User: What surface of profilin does this minibinder cover?
Target: MAGWNAYIDNLMADGTCQDAAIVGYKDSPSVWAAVPGKSFANITAAEVGVLVGKDRSSFFVNGLTLGGQKCSVIRDSLLVDGEYTMDLRTKSTGGAPTYNITVTMTAKTLVLLMGKEGIHGGMINKKCYEMATHLRRSQY
Starting binder: PEELLKIMSKEQLFNLVRLLKNSEKYKRRYRKFLKKYKKIIETAYKLYLENDGDFDKSFEKLVKKFPQEDLIKAMKEAKKIKDEIKKALN

Predicted complex (target, then binder):
């Protein structure tokens, strides 16, 4: 997946984000590319199943994990035509910083992006949405 | 504010608010509650979204917008609903 790493580099280029991944969600879900050594590289098929599953309400109560990182779901339009986005925030114990995450869905992939401390969720959403739009235009 | 948190945590409050605003099933099931406390619930949801999902900032702003007595009443009923939903999901 050497070509997919270029998309990760693009997402990370402006220094506002700390983690990124492109994940195949069809058939046998798997991480196609991710920032090495960060949480999204460890995303599991079960975690993907929660993201793309039919149950769109339980995760508001229970939260979910991404590469083991516990998250709250802020809003969910991941399966909504014309939107295909989900916004999340990492959970913290002991007062550690929390970070905004956006997940977007394309025809074949999920694009995940996590901002650094203090980076506004709207910026992360826009960056993730634009990459997903690019991938959809390239039939992915 | 500390008295409110004896009823339910900030996270529990905002988890419930999001569930009721985003699930047609639970919105319908608890429509009387949502109508009775419409202003508080809509304000809580708006603040949560405006603050990028930050429970602390959102709760801080919420407690400044409503009398504590009104929040206590709403949160006590919300706790009953939260417990019912949690039991059903587990």
């Amino acid at each position: 997946m050497a070509g997919w790493n270029a998309y990760i580099d693009n997402l990370m280029a402006d220094g506002t984000c700390q983690d990124a991944a492109i994940v195949g969600y069809k058939d046998s879900p798997s991480v196609w590319a991710a920032v090495p050594g960060k949480s999204f590289a460890n995303i599991t098929a079960a975690e993907v199943g929660v993201l793309v599953g039919k149950d769109r309400s339980s995760f508001f109560v229970n939260g979910l994990t991404l590469g083991g990182q516990k998250c709250s779901v802020i809003r969910d339009s991941l399966l909504v035509d014309g939107e295909y986005t989900m916004d999340l925030r990492t959970k913290s114990t002991g007062g550690a910083p929390t970070y905004n995450i956006t997940v977007t869905m394309t025809a074949k992939t999920l694009v995940l992006l996590m901002g650094k401390e203090g980076i506004h969720g709207g910026m992360i959403n826009k960056k993730c949405y634009e990459m997903a739009t690019h991938l959809r235009r390239s039939q992915y | 504010p500390e008295e409110l948190l004896k009823i339910m945590s900030k996270e529990q409050l905002f988890n419930l608010v999001r569930l009721l605003k985003n699930s047609e099933k639970y919105k319908r099931r608890y429509r009387k509650f949502l109508k009775k406390y419409k202003k508080i619930i809509e304000t809580a949801y708006k603040l949560y979204l405006e603050n990028d999902g930050d429970f602390d900032k959102s709760f801080e702003k919420l407690v400044k917008k409503f009398p504590q007595e009104d929040l206590i009443k709403a949160m006590k009923e919300a706790k009953k609903i939260k417990d019912e939903i949690k039991k059903a999901l587990n």

Reply: It covers profilin's helical F60 and V61, the nearby loop residue S57, and strands bearing I74, R89, K91 and N100, reaching as far as H120 and G121. None of these binders has been made or tested; structures and binding effects alike are predictions.

User: In the first round, does binding go down after N to Q at position 22 and K to Y at position 82?

Reply: No, predicted binding goes up sharply, and this becomes the working design. In binder helix 2, Q22 keeps the contact with target F60, and its longer side chain adds hydrogen bonds to the backbone of target I74 and D76. In helix 5, Y82 rests against target V61, where lysine had no stable partner. This round alone cannot divide the credit.

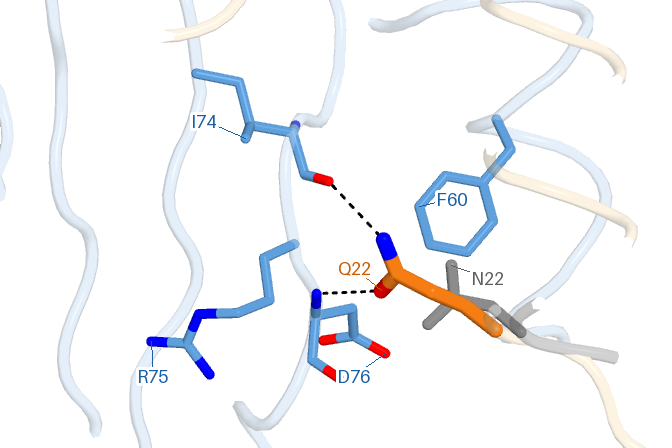
N to Q at position 22, old side chain gray and new orange, with target F60, I74, R75 and D76 in blue. Throughout, dashed lines are the polar contacts of just the one model drawn; a bond that most other predictions lack is treated as absent in the text.

User: Is binding better after N to Y at position 15 and F to S at position 55, or not?

Reply: It is predicted to be much worse. Binder Y15 keeps asparagine's hydrogen bond to the target V61 backbone but loses its packing against F60 and V61, while S55 gives up a faint contact with target S72. Binder E11 also loses its salt bridge to target K91. Crowding at 15 or a loosened binder core at 55 could be responsible.

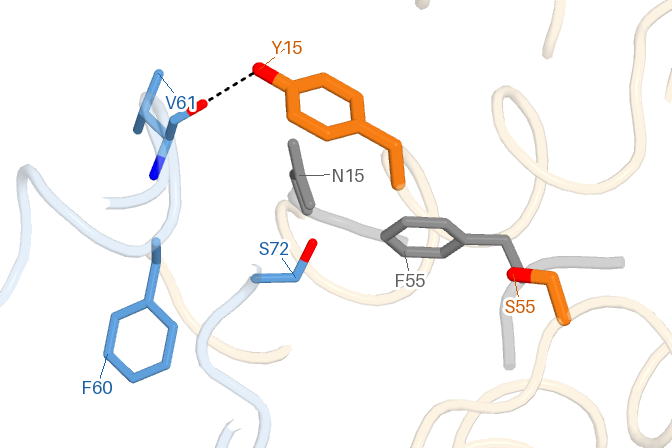
N to Y at position 15 and F to S at position 55, with target F60, V61 and S72.

User: What affinity change is expected for S to H at position 23 with K to V at position 86?

Reply: A large predicted decrease. Two hydrogen bonds go, from binder S23 to target S57 and from binder K86 to target N62. Histidine merely leans on S57, and valine grazes target V61. Binder Y26 and L89 lose contacts too, and neither edit can be blamed alone.

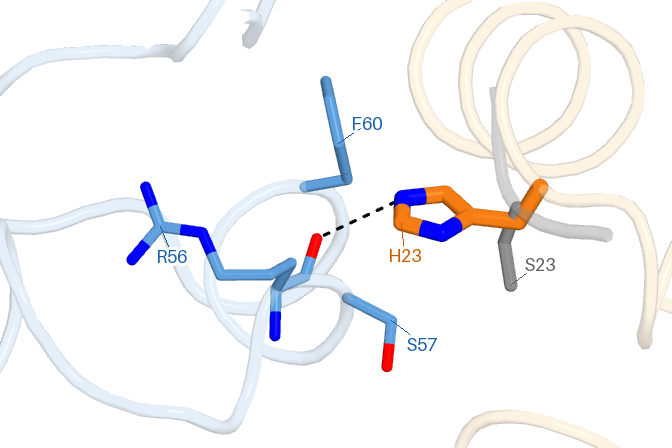
S to H at position 23, with target R56, S57 and F60.

User: Could E to Y at position 11 boost binding?

Reply: No, it is expected to reduce binding greatly. Tyrosine in helix 2 still touches target K91 and hydrogen-bonds to it, but glutamate's salt bridge is gone. That lysine appears to want a negatively charged partner.

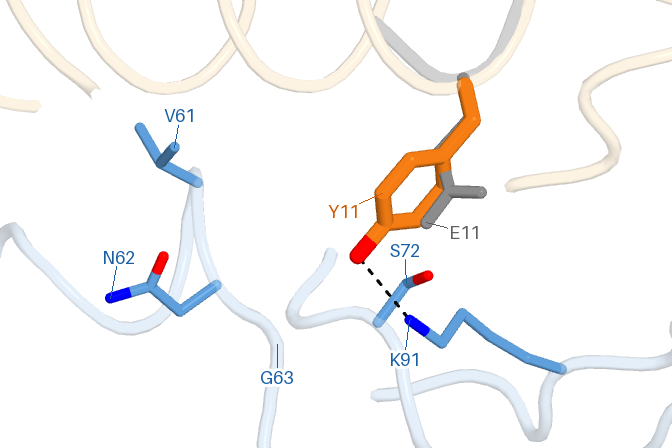
E to Y at position 11, with target K91, N62 and S72.

User: Comment on whether N to M at position 90 favours or disfavours binding.

Reply: It does neither in the predictions, so the edit is dropped. The binder's last residue only brushes target N62, and methionine finds no lasting contact, so little seems to be at stake.

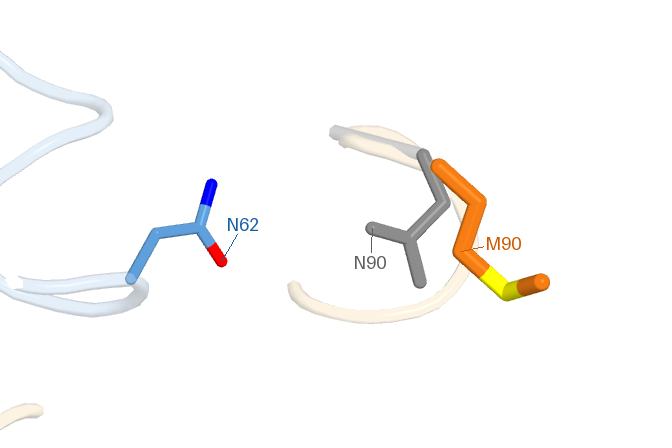
N to M at position 90, with target N62.

User: How does going back, Q to N at position 22, affect recognition of profilin?

Reply: Predicted recognition looks essentially the same, and Q22 stays. Asparagine still meets target F60, though the two bonds to the target backbone disappear, as do the contacts of binder S23 and Y26 with target S57. This variant differs from the start only by Y82, which points to that tyrosine as the main source of the first round's gain.

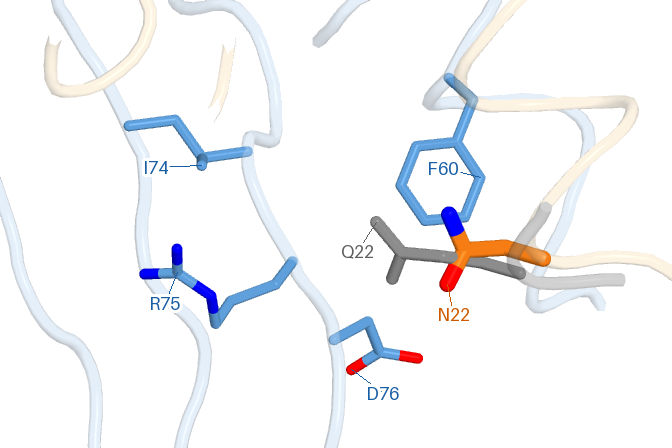
Q to N at position 22, with target F60, I74 and D76.

User: Does binding go down after Y to E at position 82?

Reply: Yes, computed binding goes down. The ring's contact with target V61 vanishes, along with binder K86's hydrogen bond to target N62. A charged carboxylate is probably a poor cover for the nonpolar valine.

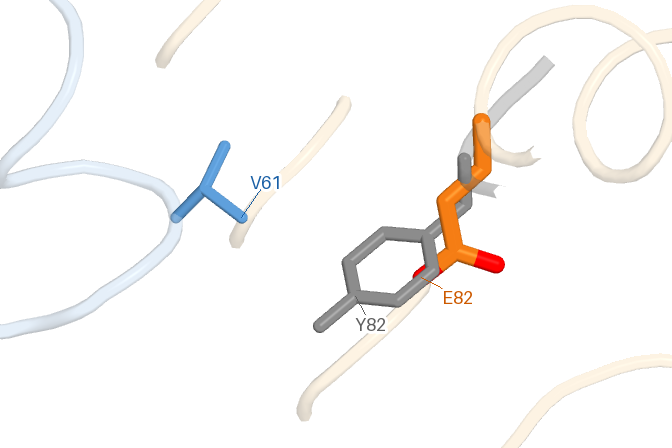
Y to E at position 82, with target V61.

User: Is binding better after L to F at position 19?

Reply: Not better; it is predicted to be about unchanged, and leucine stays. From helix 2, L19 lies against target S57, F60 and V61. Phenylalanine keeps S57 and V61 but loses F60, and binder Q22 loses its backbone partners. A larger hydrophobic group seems tolerated without adding anything.

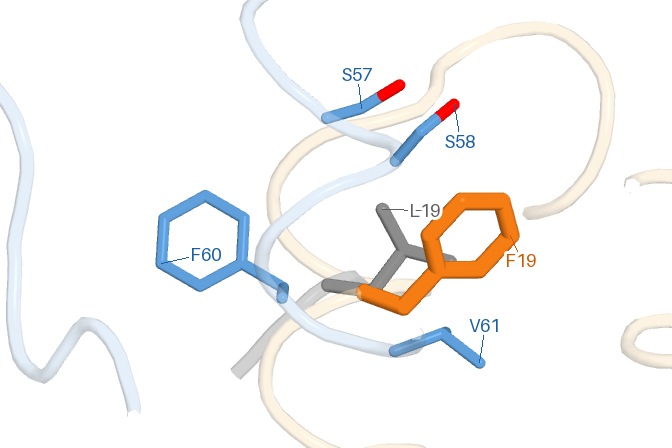
L to F at position 19, with target S57, F60 and V61.

User: What is the expected affinity change for I to V at position 85?

Reply: A predicted increase, so V85 joins the working design. Both side chains, in helix 5, only skim target V61. Binder D52 gains a hydrogen bond to target H120 elsewhere, but the contacts offer no clear explanation.

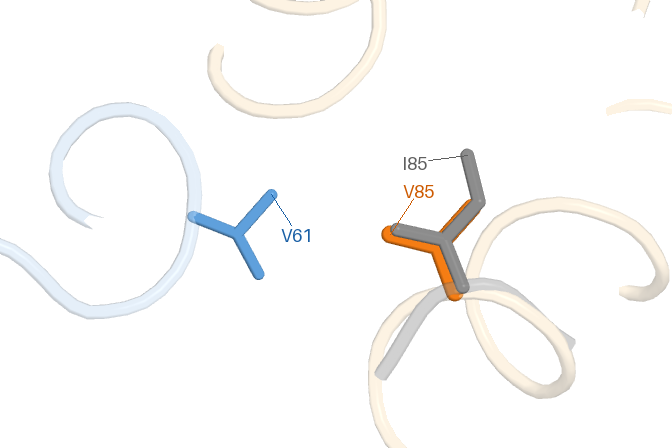
I to V at position 85, with target V61.

User: Could L to Y at position 49 with G to Y at position 53 strengthen binding?

Reply: No, modelled binding weakens. Both positions go from marginal contact to packing against target I74, with Y49 also bonding to its backbone and Y53 reaching target R89. Meanwhile, binder N15 loses its hold on target F60 and V61. The two rings may gain local contact by shifting the binder's seating elsewhere.

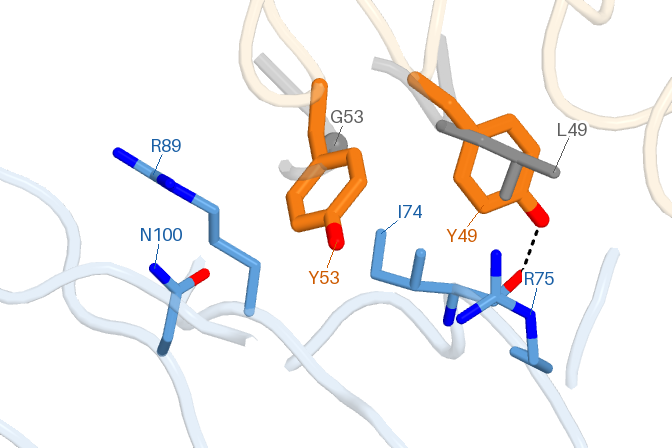
L to Y at position 49 and G to Y at position 53, with target I74, R75 and R89.

User: Does Y to L at position 26 favour or disfavour binding?

Reply: It strongly disfavours predicted binding. Tyrosine in helix 3 lies against target S57, whereas leucine makes no stable contact, and binder L19, Q22 and S23 each lose an interaction. The ring may support this whole region, since losing its S57 contact with N22 in place carries no evident cost.

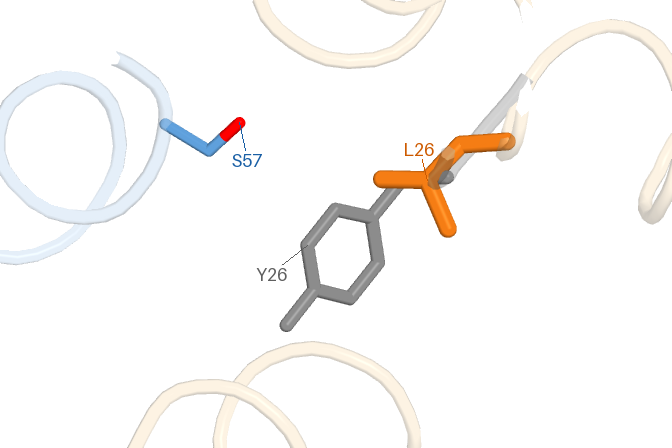
Y to L at position 26, with target S57.

User: What does L to K at position 19 do to recognition?

Reply: Predicted recognition suffers badly. The variant cannot be placed reliably on profilin, so its contacts are unknown. Leucine covers target S57, F60 and V61, and phenylalanine is tolerated, which suggests that this largely hydrophobic patch resists a buried charge.

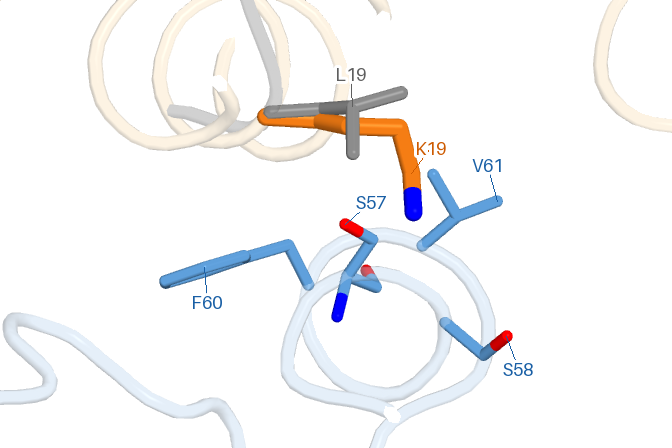
L to K at position 19, laid onto the earlier design's pose, with target S57, F60 and V61.

User: Does binding drop after D to G at position 52?

Reply: Yes, it is predicted to drop. This binder loop keeps its backbone hydrogen bond to target R89 but loses its links to target N100, H120 and G121. Glycine has no side chain to accept hydrogen bonds, and it may also make the loop too flexible.

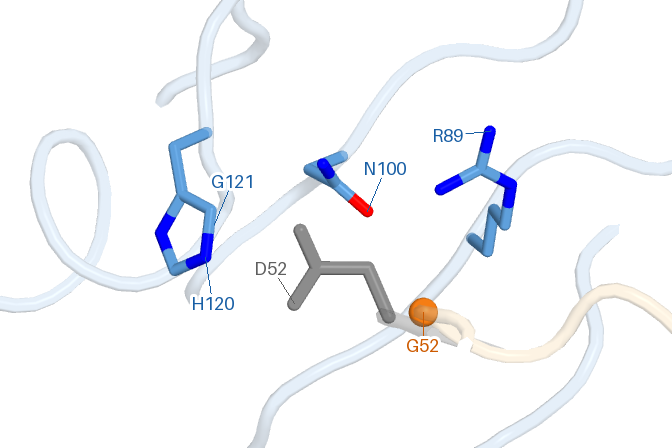
D to G at position 52, with target R89, N100, H120 and G121.

User: Is binding better after L to I at position 49, or not?

Reply: Not better; the prediction is about level, so L49 remains. These similar hydrophobic side chains both sit at the fringe of target I74 and R75.

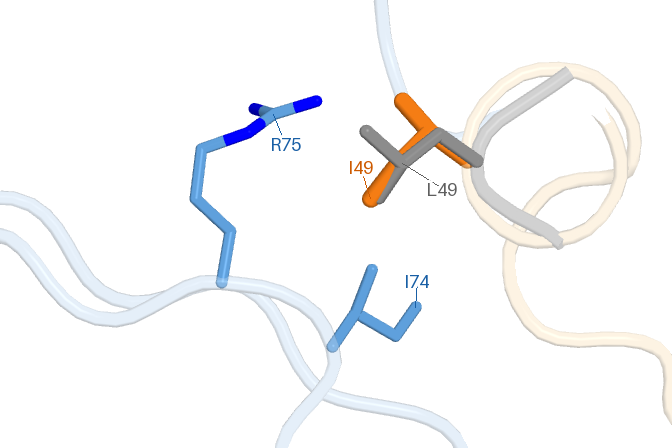
L to I at position 49, with target I74 and R75.

User: What affinity change is expected from L to Q at position 49 with K to D at position 86?

Reply: None to speak of is predicted, and neither is kept. Binder Q49 gains hydrogen bonds to target R75 and the I74 backbone. D86 loses lysine's bond to target N62, which binder N90 now engages instead. Gains and losses may cancel, or each may be small.

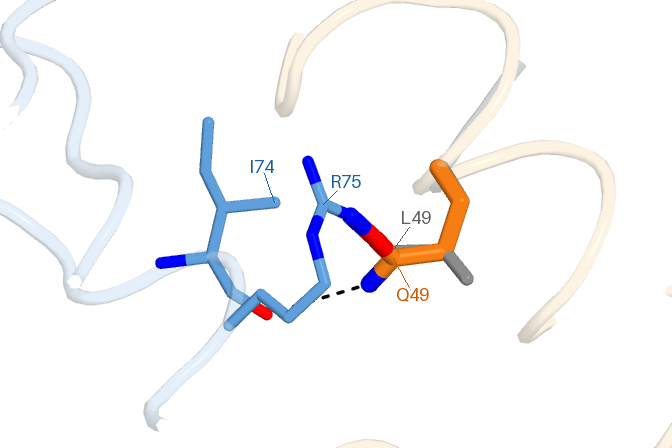
L to Q at position 49, with target I74 and R75.

User: Could R to A at position 18 boost binding?

Reply: Yes, a boost is predicted, and A18 enters the working design. Arginine in helix 2 touches target F60 and I74 and bonds to the V73 backbone; alanine keeps only F60. Binder N15 also lets go of target V61, and binder D52 of target H120. These losses do not explain a gain, though alanine may avoid the cost of confining a long, charged side chain.

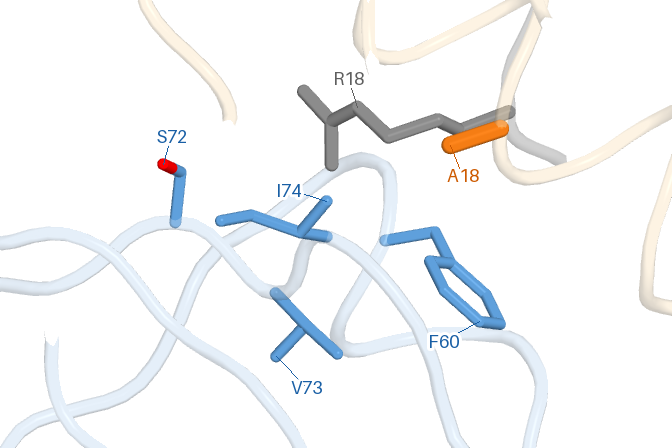
R to A at position 18, with target F60, V73 and I74.

User: Comment on whether S to L at position 23 with K to Y at position 86 favours or disfavours binding.

Reply: The pair is predicted to do neither, so the working design stands. Hydrogen bonds to target S57 and N62 give way to packing, with binder L23 against target S57 and F60 and binder Y86 against target V61. Binder L19 loses contact with S57 and V61, so the new packing may simply replace the old.

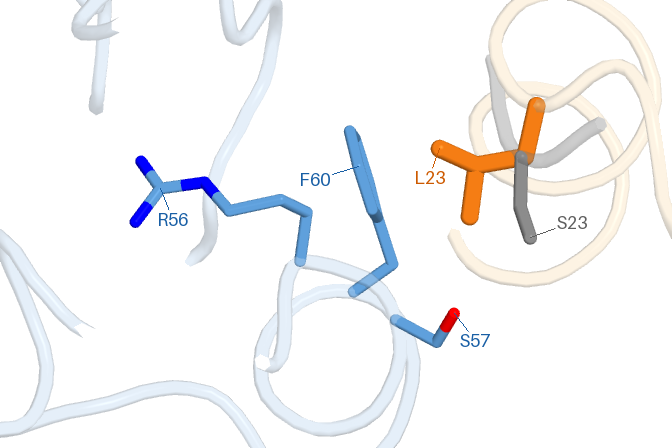
S to L at position 23, with target R56, S57 and F60.

User: Which design comes out best overall?

Reply: The one carrying Q22, Y82, V85 and A18, which has a confidently modelled interface and is predicted to bind far better than the start: PEELLKIMSKEQLFNLVALLKQSEKYKRRYRKFLKKYKKIIETAYKLYLENDGDFDKSFEKLVKKFPQEDLIKAMKEAKKIYDEVKKALN

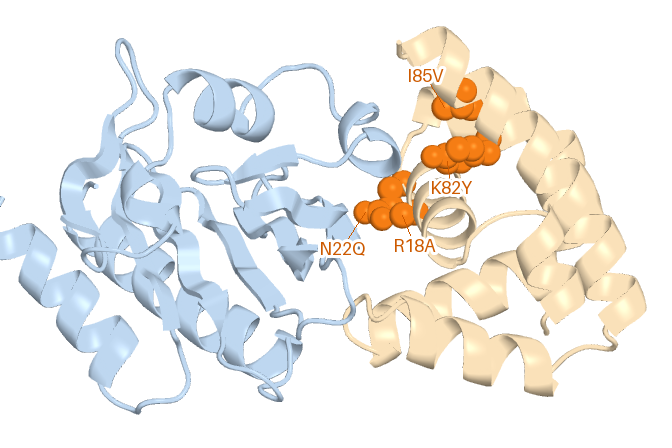
The final complex, with profilin pale blue, the binder pale orange and side chains that differ from the start as orange spheres.

User: What does profilin want from a binder?

Reply: The predictions favour nonpolar cover over target F60 and V61, with leucine or phenylalanine at binder position 19 and tyrosine at 82, alongside the smaller alanine at 18 and valine at 85. Around that patch, they favour glutamate at 11 for target K91, tyrosine at 26 beside target S57, and aspartate at 52 in the loop that meets target R89, N100 and G121. Either amide side chain serves at 22, and positions 49 and 90 tolerate some change.

They argue against lysine at 19, a charge at 82, glycine at 52 and losing the charge at 11. The pairs Y15 with S55, H23 with V86, and Y49 with Y53 also fare poorly. On this surface, extra contacts alone do not ensure stronger predicted binding.